Designing a nanobody against a zinc-ribbon protein

How does a binder grip a surface that mixes acids, bases and small nonpolar patches? Charged groups need partners to replace the water they lose, while nonpolar patches need a cover of the right shape. That is the problem posed by the zinc-ribbon domain-containing protein of Feifania hominis, where the site spans a helix and a cysteine-bearing ribbon of strands and loops.

The target sequence: MGLSGDIMNKVKKATETATQKVGELTESAKLNMEISAVESDINDLYRELGRAVYFAAKTSDSIFDPAELIGKIDGKTDRLVELKAQQDDRRGLKTCAACGKRTDAENEFCPACGKKLD

The starting nanobody: QVQLVESGGGLVQPGGSLRLSCAASGFIVRWSNMYWVRQAPGKGPEWLSHMKAGSSSTKYTDSVKGRFTISRDNAKNTLYLQMNSLKPDDTAVYYCVADDLLNGGVSYWGQGTQVTVSS

Every structure and outcome here is computed by a predictive model, and none has been tested at the bench. Numbering runs sequentially along each chain, without an antibody scheme. Swaps are always in the binder and are made on the current lead, the best design so far.

1. What happens with I28->T and W31->Y in CDR1? I28 has no steady partner, while W31 rests against target D74, T77 and V81 and hydrogen-bonds to D78. Predicted affinity is lower, and both swaps are dropped. No reliable pose emerges. Tyrosine may fail to reproduce the reach of the larger indole, though the two swaps cannot be judged separately.

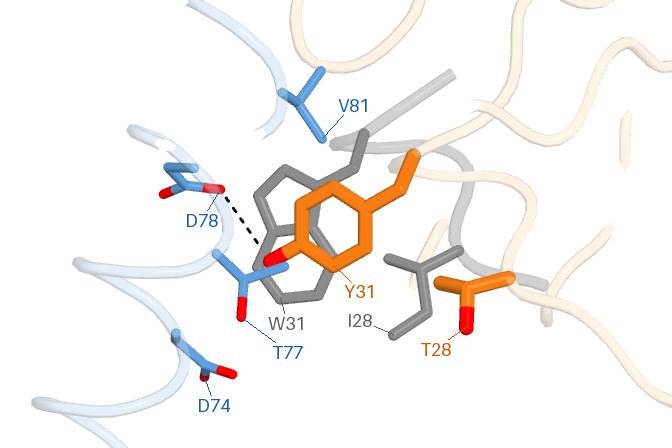
W31->Y and I28->T with target D74, T77, D78 and V81, showing old side chains in gray, new ones in orange and target residues in blue. The close-ups each come from a single predicted structure, whose polar contacts are dashed; the description keeps to bonds found in a majority of the models.

2. How about Y35->M in CDR1 with L101->E in CDR3? Y35 makes no lasting contact, and L101 leans on target V81. This design is predicted to bind worse and is set aside. Its placement is uncertain, but a carboxylate would plausibly be a poor partner for valine.

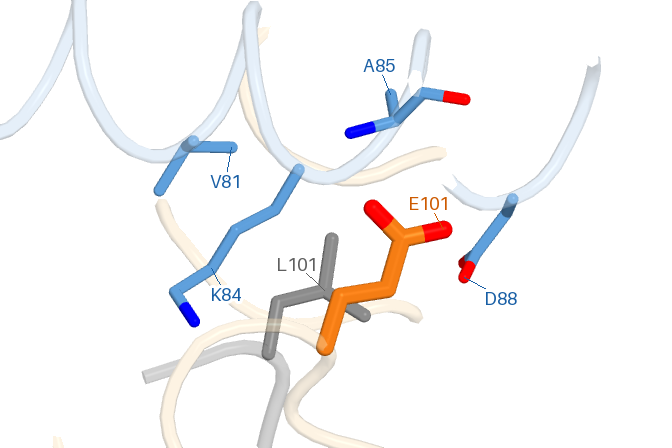
L101->E, laid onto the earlier pose, with target V81, K84, A85 and D88.

3. What does S107->K do in CDR3, where the serine hydrogen-bonds to target K101? The design ranks about the same, so the current lead stays. In a shifted pose the lysine lies against target G100, while binder W47 leaves target C99 and binder D99 loses its salt bridge to target K101. The changes may roughly cancel.

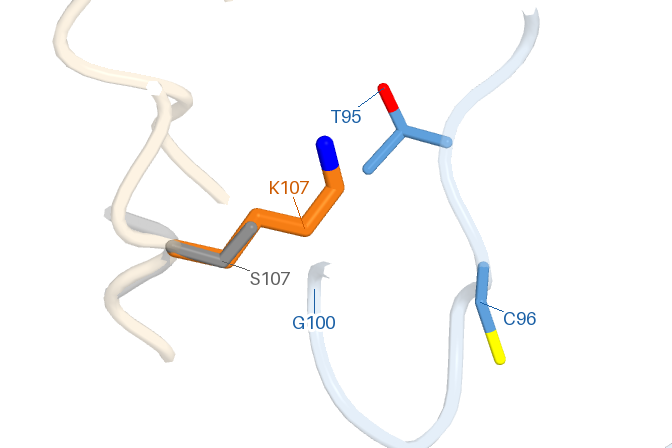
S107->K, with the old binder laid onto the new pose, beside target T95, C96 and G100.

4. Suppose CDR1 takes R30->Y and Y35->L? R30 forms a salt bridge with target D78, and Y35 has no regular partner. The result is a predicted loss, and neither swap is kept. With no dependable pose to inspect, the missing positive charge is a reasonable suspect, although position 35 may contribute.

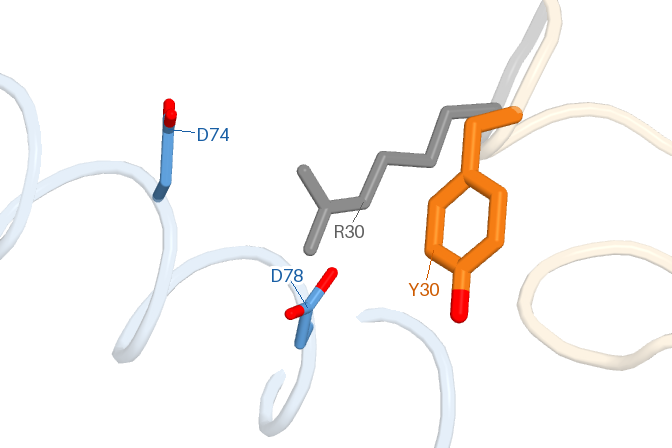
R30->Y, laid onto the earlier pose, with target D74 and D78.

5. What follows from A53->I, which enlarges a CDR2 side chain touching target V81? Predicted affinity is higher, and this becomes the current lead. The isoleucine reaches target V81, E82 and A85, and the pose shifts, bringing binder W47 onto target A97. Binder D99 and S107 both lose their bonds to target K101. In this setting, broader packing seems to outweigh those polar links.

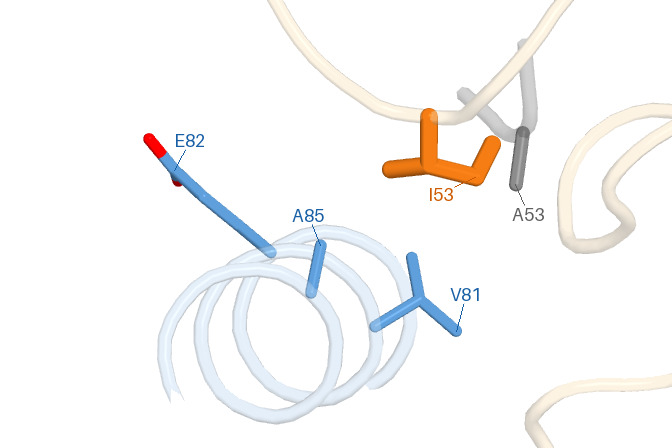
A53->I with target V81, E82 and A85.

6. And W31->L alone, at the tryptophan that covers target D74, T77 and V81 and bonds to D78? The design is predicted to bind far worse, so W31 stays. The complex cannot be modelled with confidence. Leucine is nonpolar too, but it lacks the broad ring and its hydrogen-bond donor, and this stretch of helix probably needs one or both.

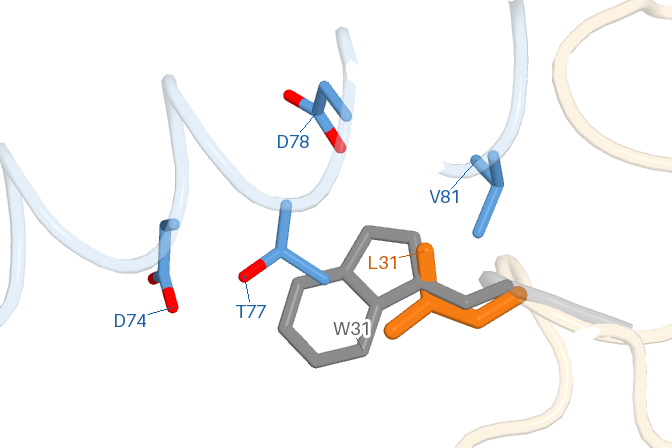
W31->L, laid onto the earlier pose, with target D74, T77, D78 and V81.

7. Where do N33->Y in CDR1 and L101->I take us? N33 has no steady contact, and L101 touches target V81. Predicted affinity is essentially unchanged, and the current lead stands. In a shifted pose, Y33 hydrogen-bonds to target D88 and lies against R102, I101 meets target V81, K84 and A85, and binder D99 regains its salt bridge. Binder W47, I53 and L102 each give up a contact, however, which may offset the additions.

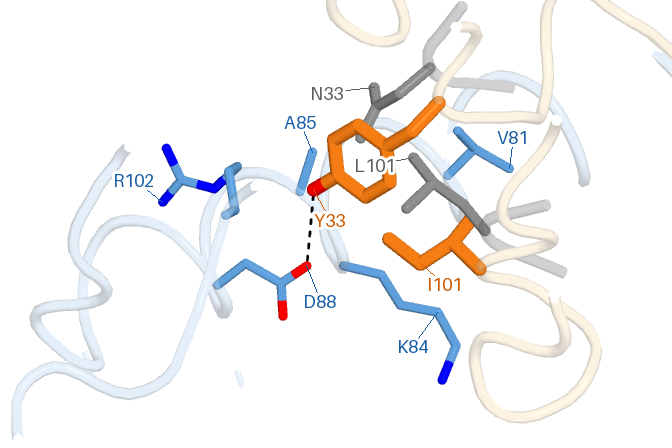
L101->I and N33->Y with target V81, K84, A85, D88 and R102.

8. What would you expect from two amides, Y35->N and S107->Q? Y35 now grazes target T95, and S107 has no stable partner. Together they bring a predicted gain, and both enter the current lead. The pose moves so that Q107 and binder V37 rest on target C99, N35 skims target C99 and G100, and binder W47 forms a backbone-to-backbone hydrogen bond with target A97. Closer seating on the ribbon loop is the likely benefit, even though binder K52 comes near the like charge of target R102. Neither swap can claim the credit alone.

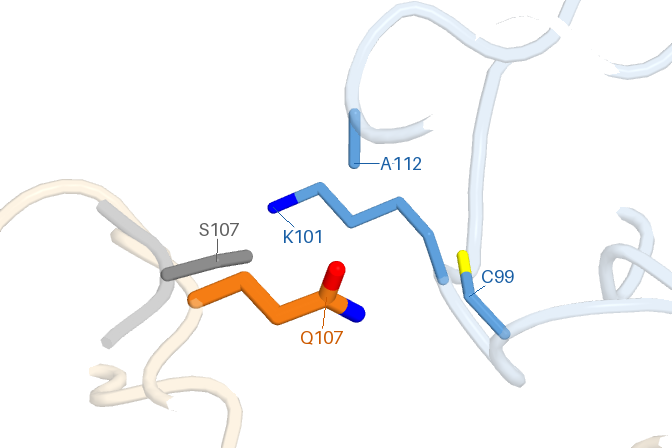
S107->Q with target C99, K101 and A112.

9. Q107 rests on target C99, so what does Q107->V do? It is predicted to weaken binding, and glutamine stays. Valine touches target K101 and A112 instead, and binder D99 recovers its salt bridge. Meanwhile binder W47, S55 and L101 lose their contacts with target T95, D89 and V81, respectively. A short, branched side chain may seat the loop differently, at a cost across the interface.

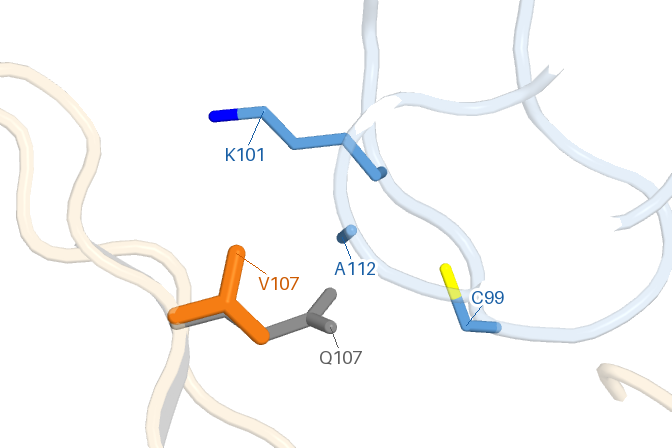
Q107->V with target C99, K101 and A112.

10. What about N33->Y by itself, now that the asparagine brushes target R102? The ranking hardly moves, and the swap is not adopted. Tyrosine lies against target R102 and hydrogen-bonds to it, but binder S55 loses its hydrogen bond to target D89. This looks like an even trade.

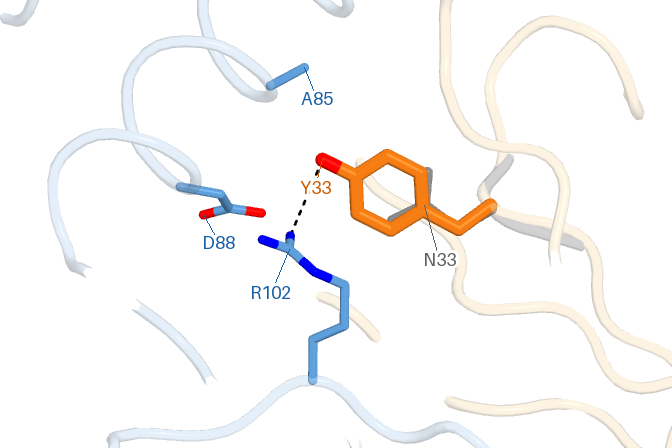
N33->Y with target A85, D88 and R102.

11. How do S55->G in CDR2 and L101->K fare? S55 hydrogen-bonds to target D89, and L101 sits on target V81. Predicted affinity is far lower, and both are discarded. There is no trustworthy pose. Glycine removes a hydroxyl, and lysine brings charge to a nonpolar contact near target K84, so either could be responsible.

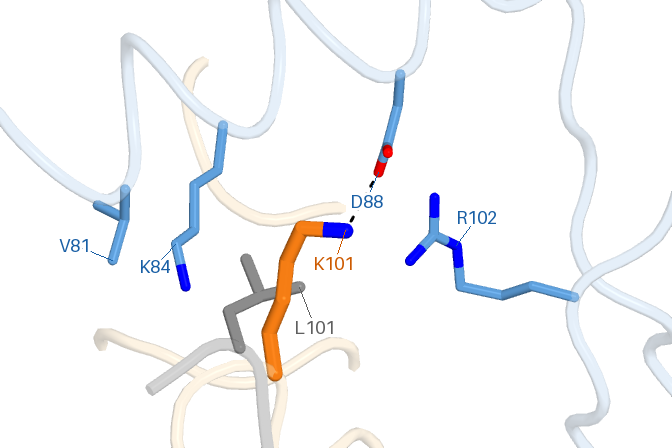
L101->K with target V81, K84, D88 and R102.

12. What if N33->Y comes with I53->A? N33 only grazes target R102, while I53 lies on target V81 and A85. The design ranks better and becomes the current lead. Y33 settles against target R102, and A53 keeps only a light touch on the helix. Binder L101 gains target K84 and A85, and Q107 hydrogen-bonds to the backbone of target C99. Binder K52 leaves target R102, although binder S55 again loses its bond. Since tyrosine alone changes little, alanine makes the difference in its presence, perhaps by giving the binder room to settle and ease the repulsion. The best size at position 53 appears to depend on its neighbours.

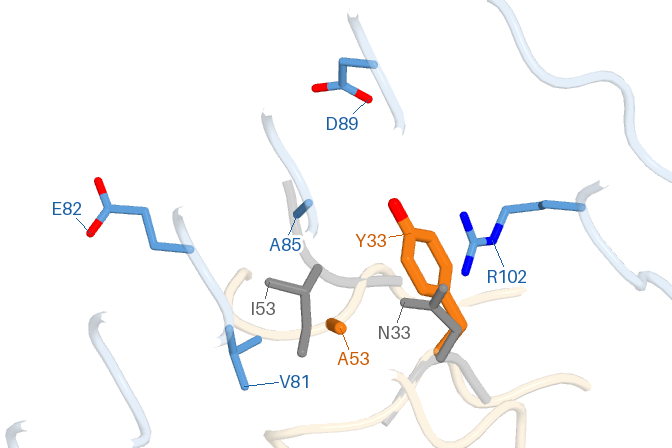
I53->A and N33->Y with target V81, E82, A85, D89 and R102.

13. Does N35->V matter, given that the asparagine scarcely reaches target G100? It gives a predicted loss, so N35 stays. Valine only skims target C99 and G100, binder W47 loses target C99, and binder D99 regains its salt bridge. The direct contacts explain little, so the cost may come through W47.

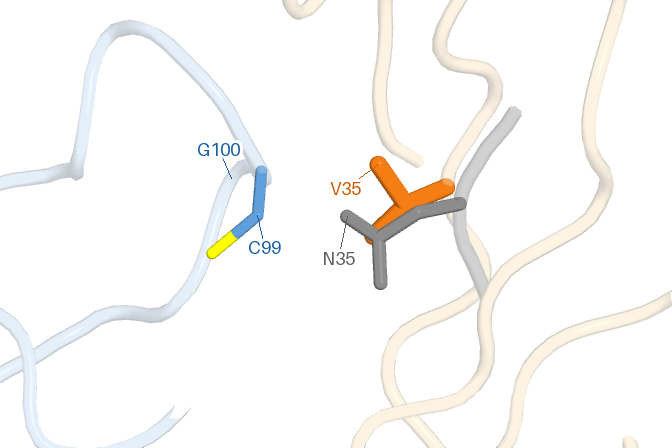
N35->V with target C99 and G100.

14. What does R30->Y do alone, at the arginine paired with target D78? The design ranks far worse, and arginine is retained. No convincing pose is found, but this time the swap is isolated. A neutral ring cannot form a salt bridge, which suggests that the charge pair helps anchor CDR1.

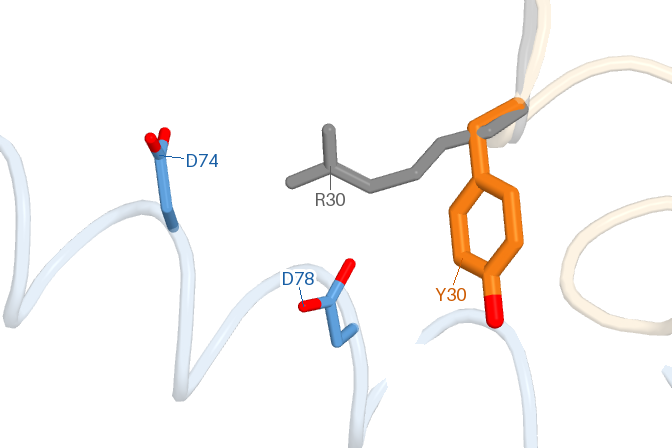
R30->Y, laid onto the earlier pose, with target D74 and D78.

15. How does CDR3 respond to V97->L and D99->S? V97 lightly touches target C99, and D99 lies against target K101. The predicted loss is large, and the current lead is unchanged. The pose is unresolved. Leucine might crowd the ribbon loop, or serine might give up a useful attraction to the target's lysine.

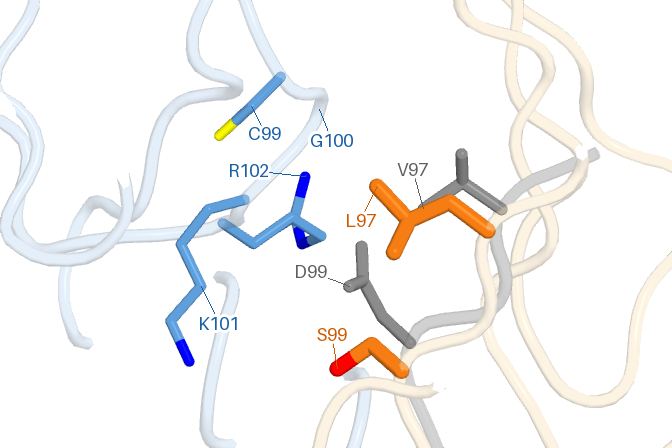
D99->S and V97->L with target C99, G100, K101 and R102.

16. What of L101->V with L102->D? L101 covers target K84 and A85, and L102 covers target L80, V81 and K84. The pair is predicted to weaken binding greatly, so both leucines stay. Although the binder cannot be placed reliably, shortening one side chain and charging the other probably spoils a nonpolar patch against the helix.

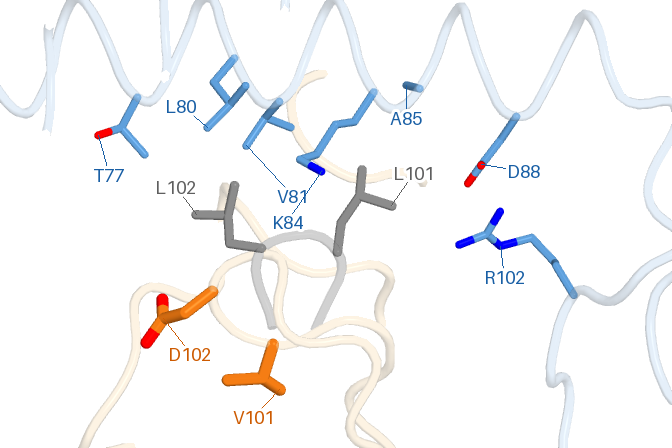
L101->V and L102->D, laid onto the earlier pose, with target T77, L80, V81, K84, A85, D88 and R102.

17. What comes of R30->H with N35->L? R30 pairs with target D78, and N35 just reaches target G100. Predicted affinity is far lower, and neither swap is kept. Again the pose is uncertain. Histidine is shorter than arginine and mostly uncharged at neutral pH, so it likely weakens the charge pair, though leucine may add its own cost.

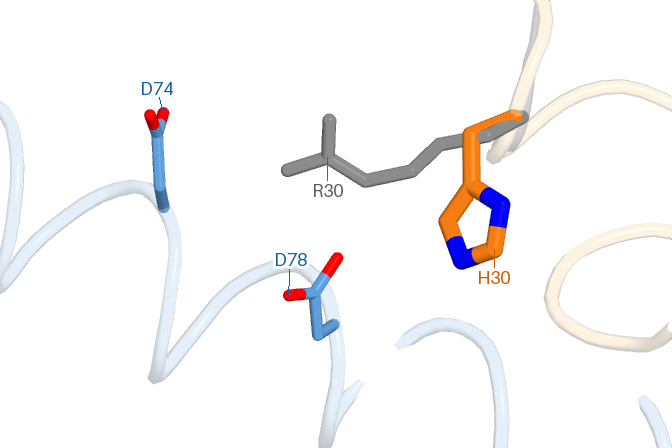
R30->H, laid onto the earlier pose, with target D74 and D78.

The best overall is design 12, which ranks far better than the start and has a confidently predicted interface. It carries N33->Y, Y35->N and S107->Q, with position 53 back at alanine.

Its sequence: QVQLVESGGGLVQPGGSLRLSCAASGFIVRWSYMNWVRQAPGKGPEWLSHMKAGSSSTKYTDSVKGRFTISRDNAKNTLYLQMNSLKPDDTAVYYCVADDLLNGGVQYWGQGTQVTVSS

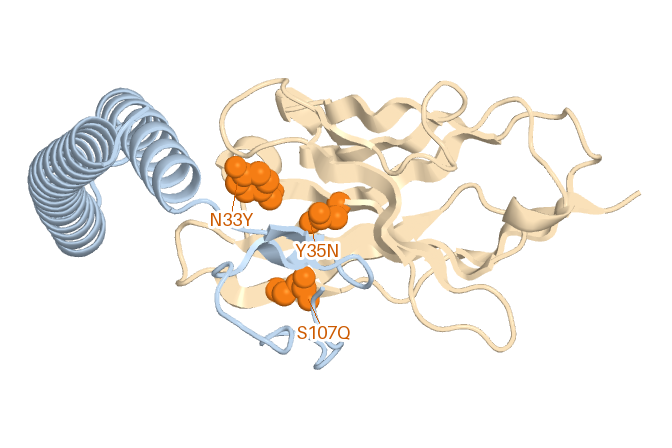
The whole final complex, with the target in pale blue, the binder in pale orange and side chains that differ from the start as orange spheres.

So what does this target want? Along its helix, the predictions favor a long, positive side chain at binder position 30 for target D78, and tryptophan at 31 for both packing and a hydrogen bond. Binder leucines 101 and 102 cover target L80, V81, K84 and A85, while binder K52 pairs with target D89. Tyrosine at 33, against target R102, is favored together with a small alanine at 53.

At the ribbon, binder framework residues V37, P45, W47 and W109 supply nonpolar cover around target A97 to C99, and W47 adds backbone hydrogen bonds. Beside them, the predictions favor the amides N35 and Q107 over valine at either binder position.

They argue against replacing binder R30 or W31 and, less certainly because the swaps come in pairs, against charging positions 101 and 102 or altering V97 and D99 together. Nor do they reward chasing a single attractive contact: the salt bridge from binder D99 to target K101 returns repeatedly without a predicted gain. What they favor is a binder that fits the helix and the ribbon at once.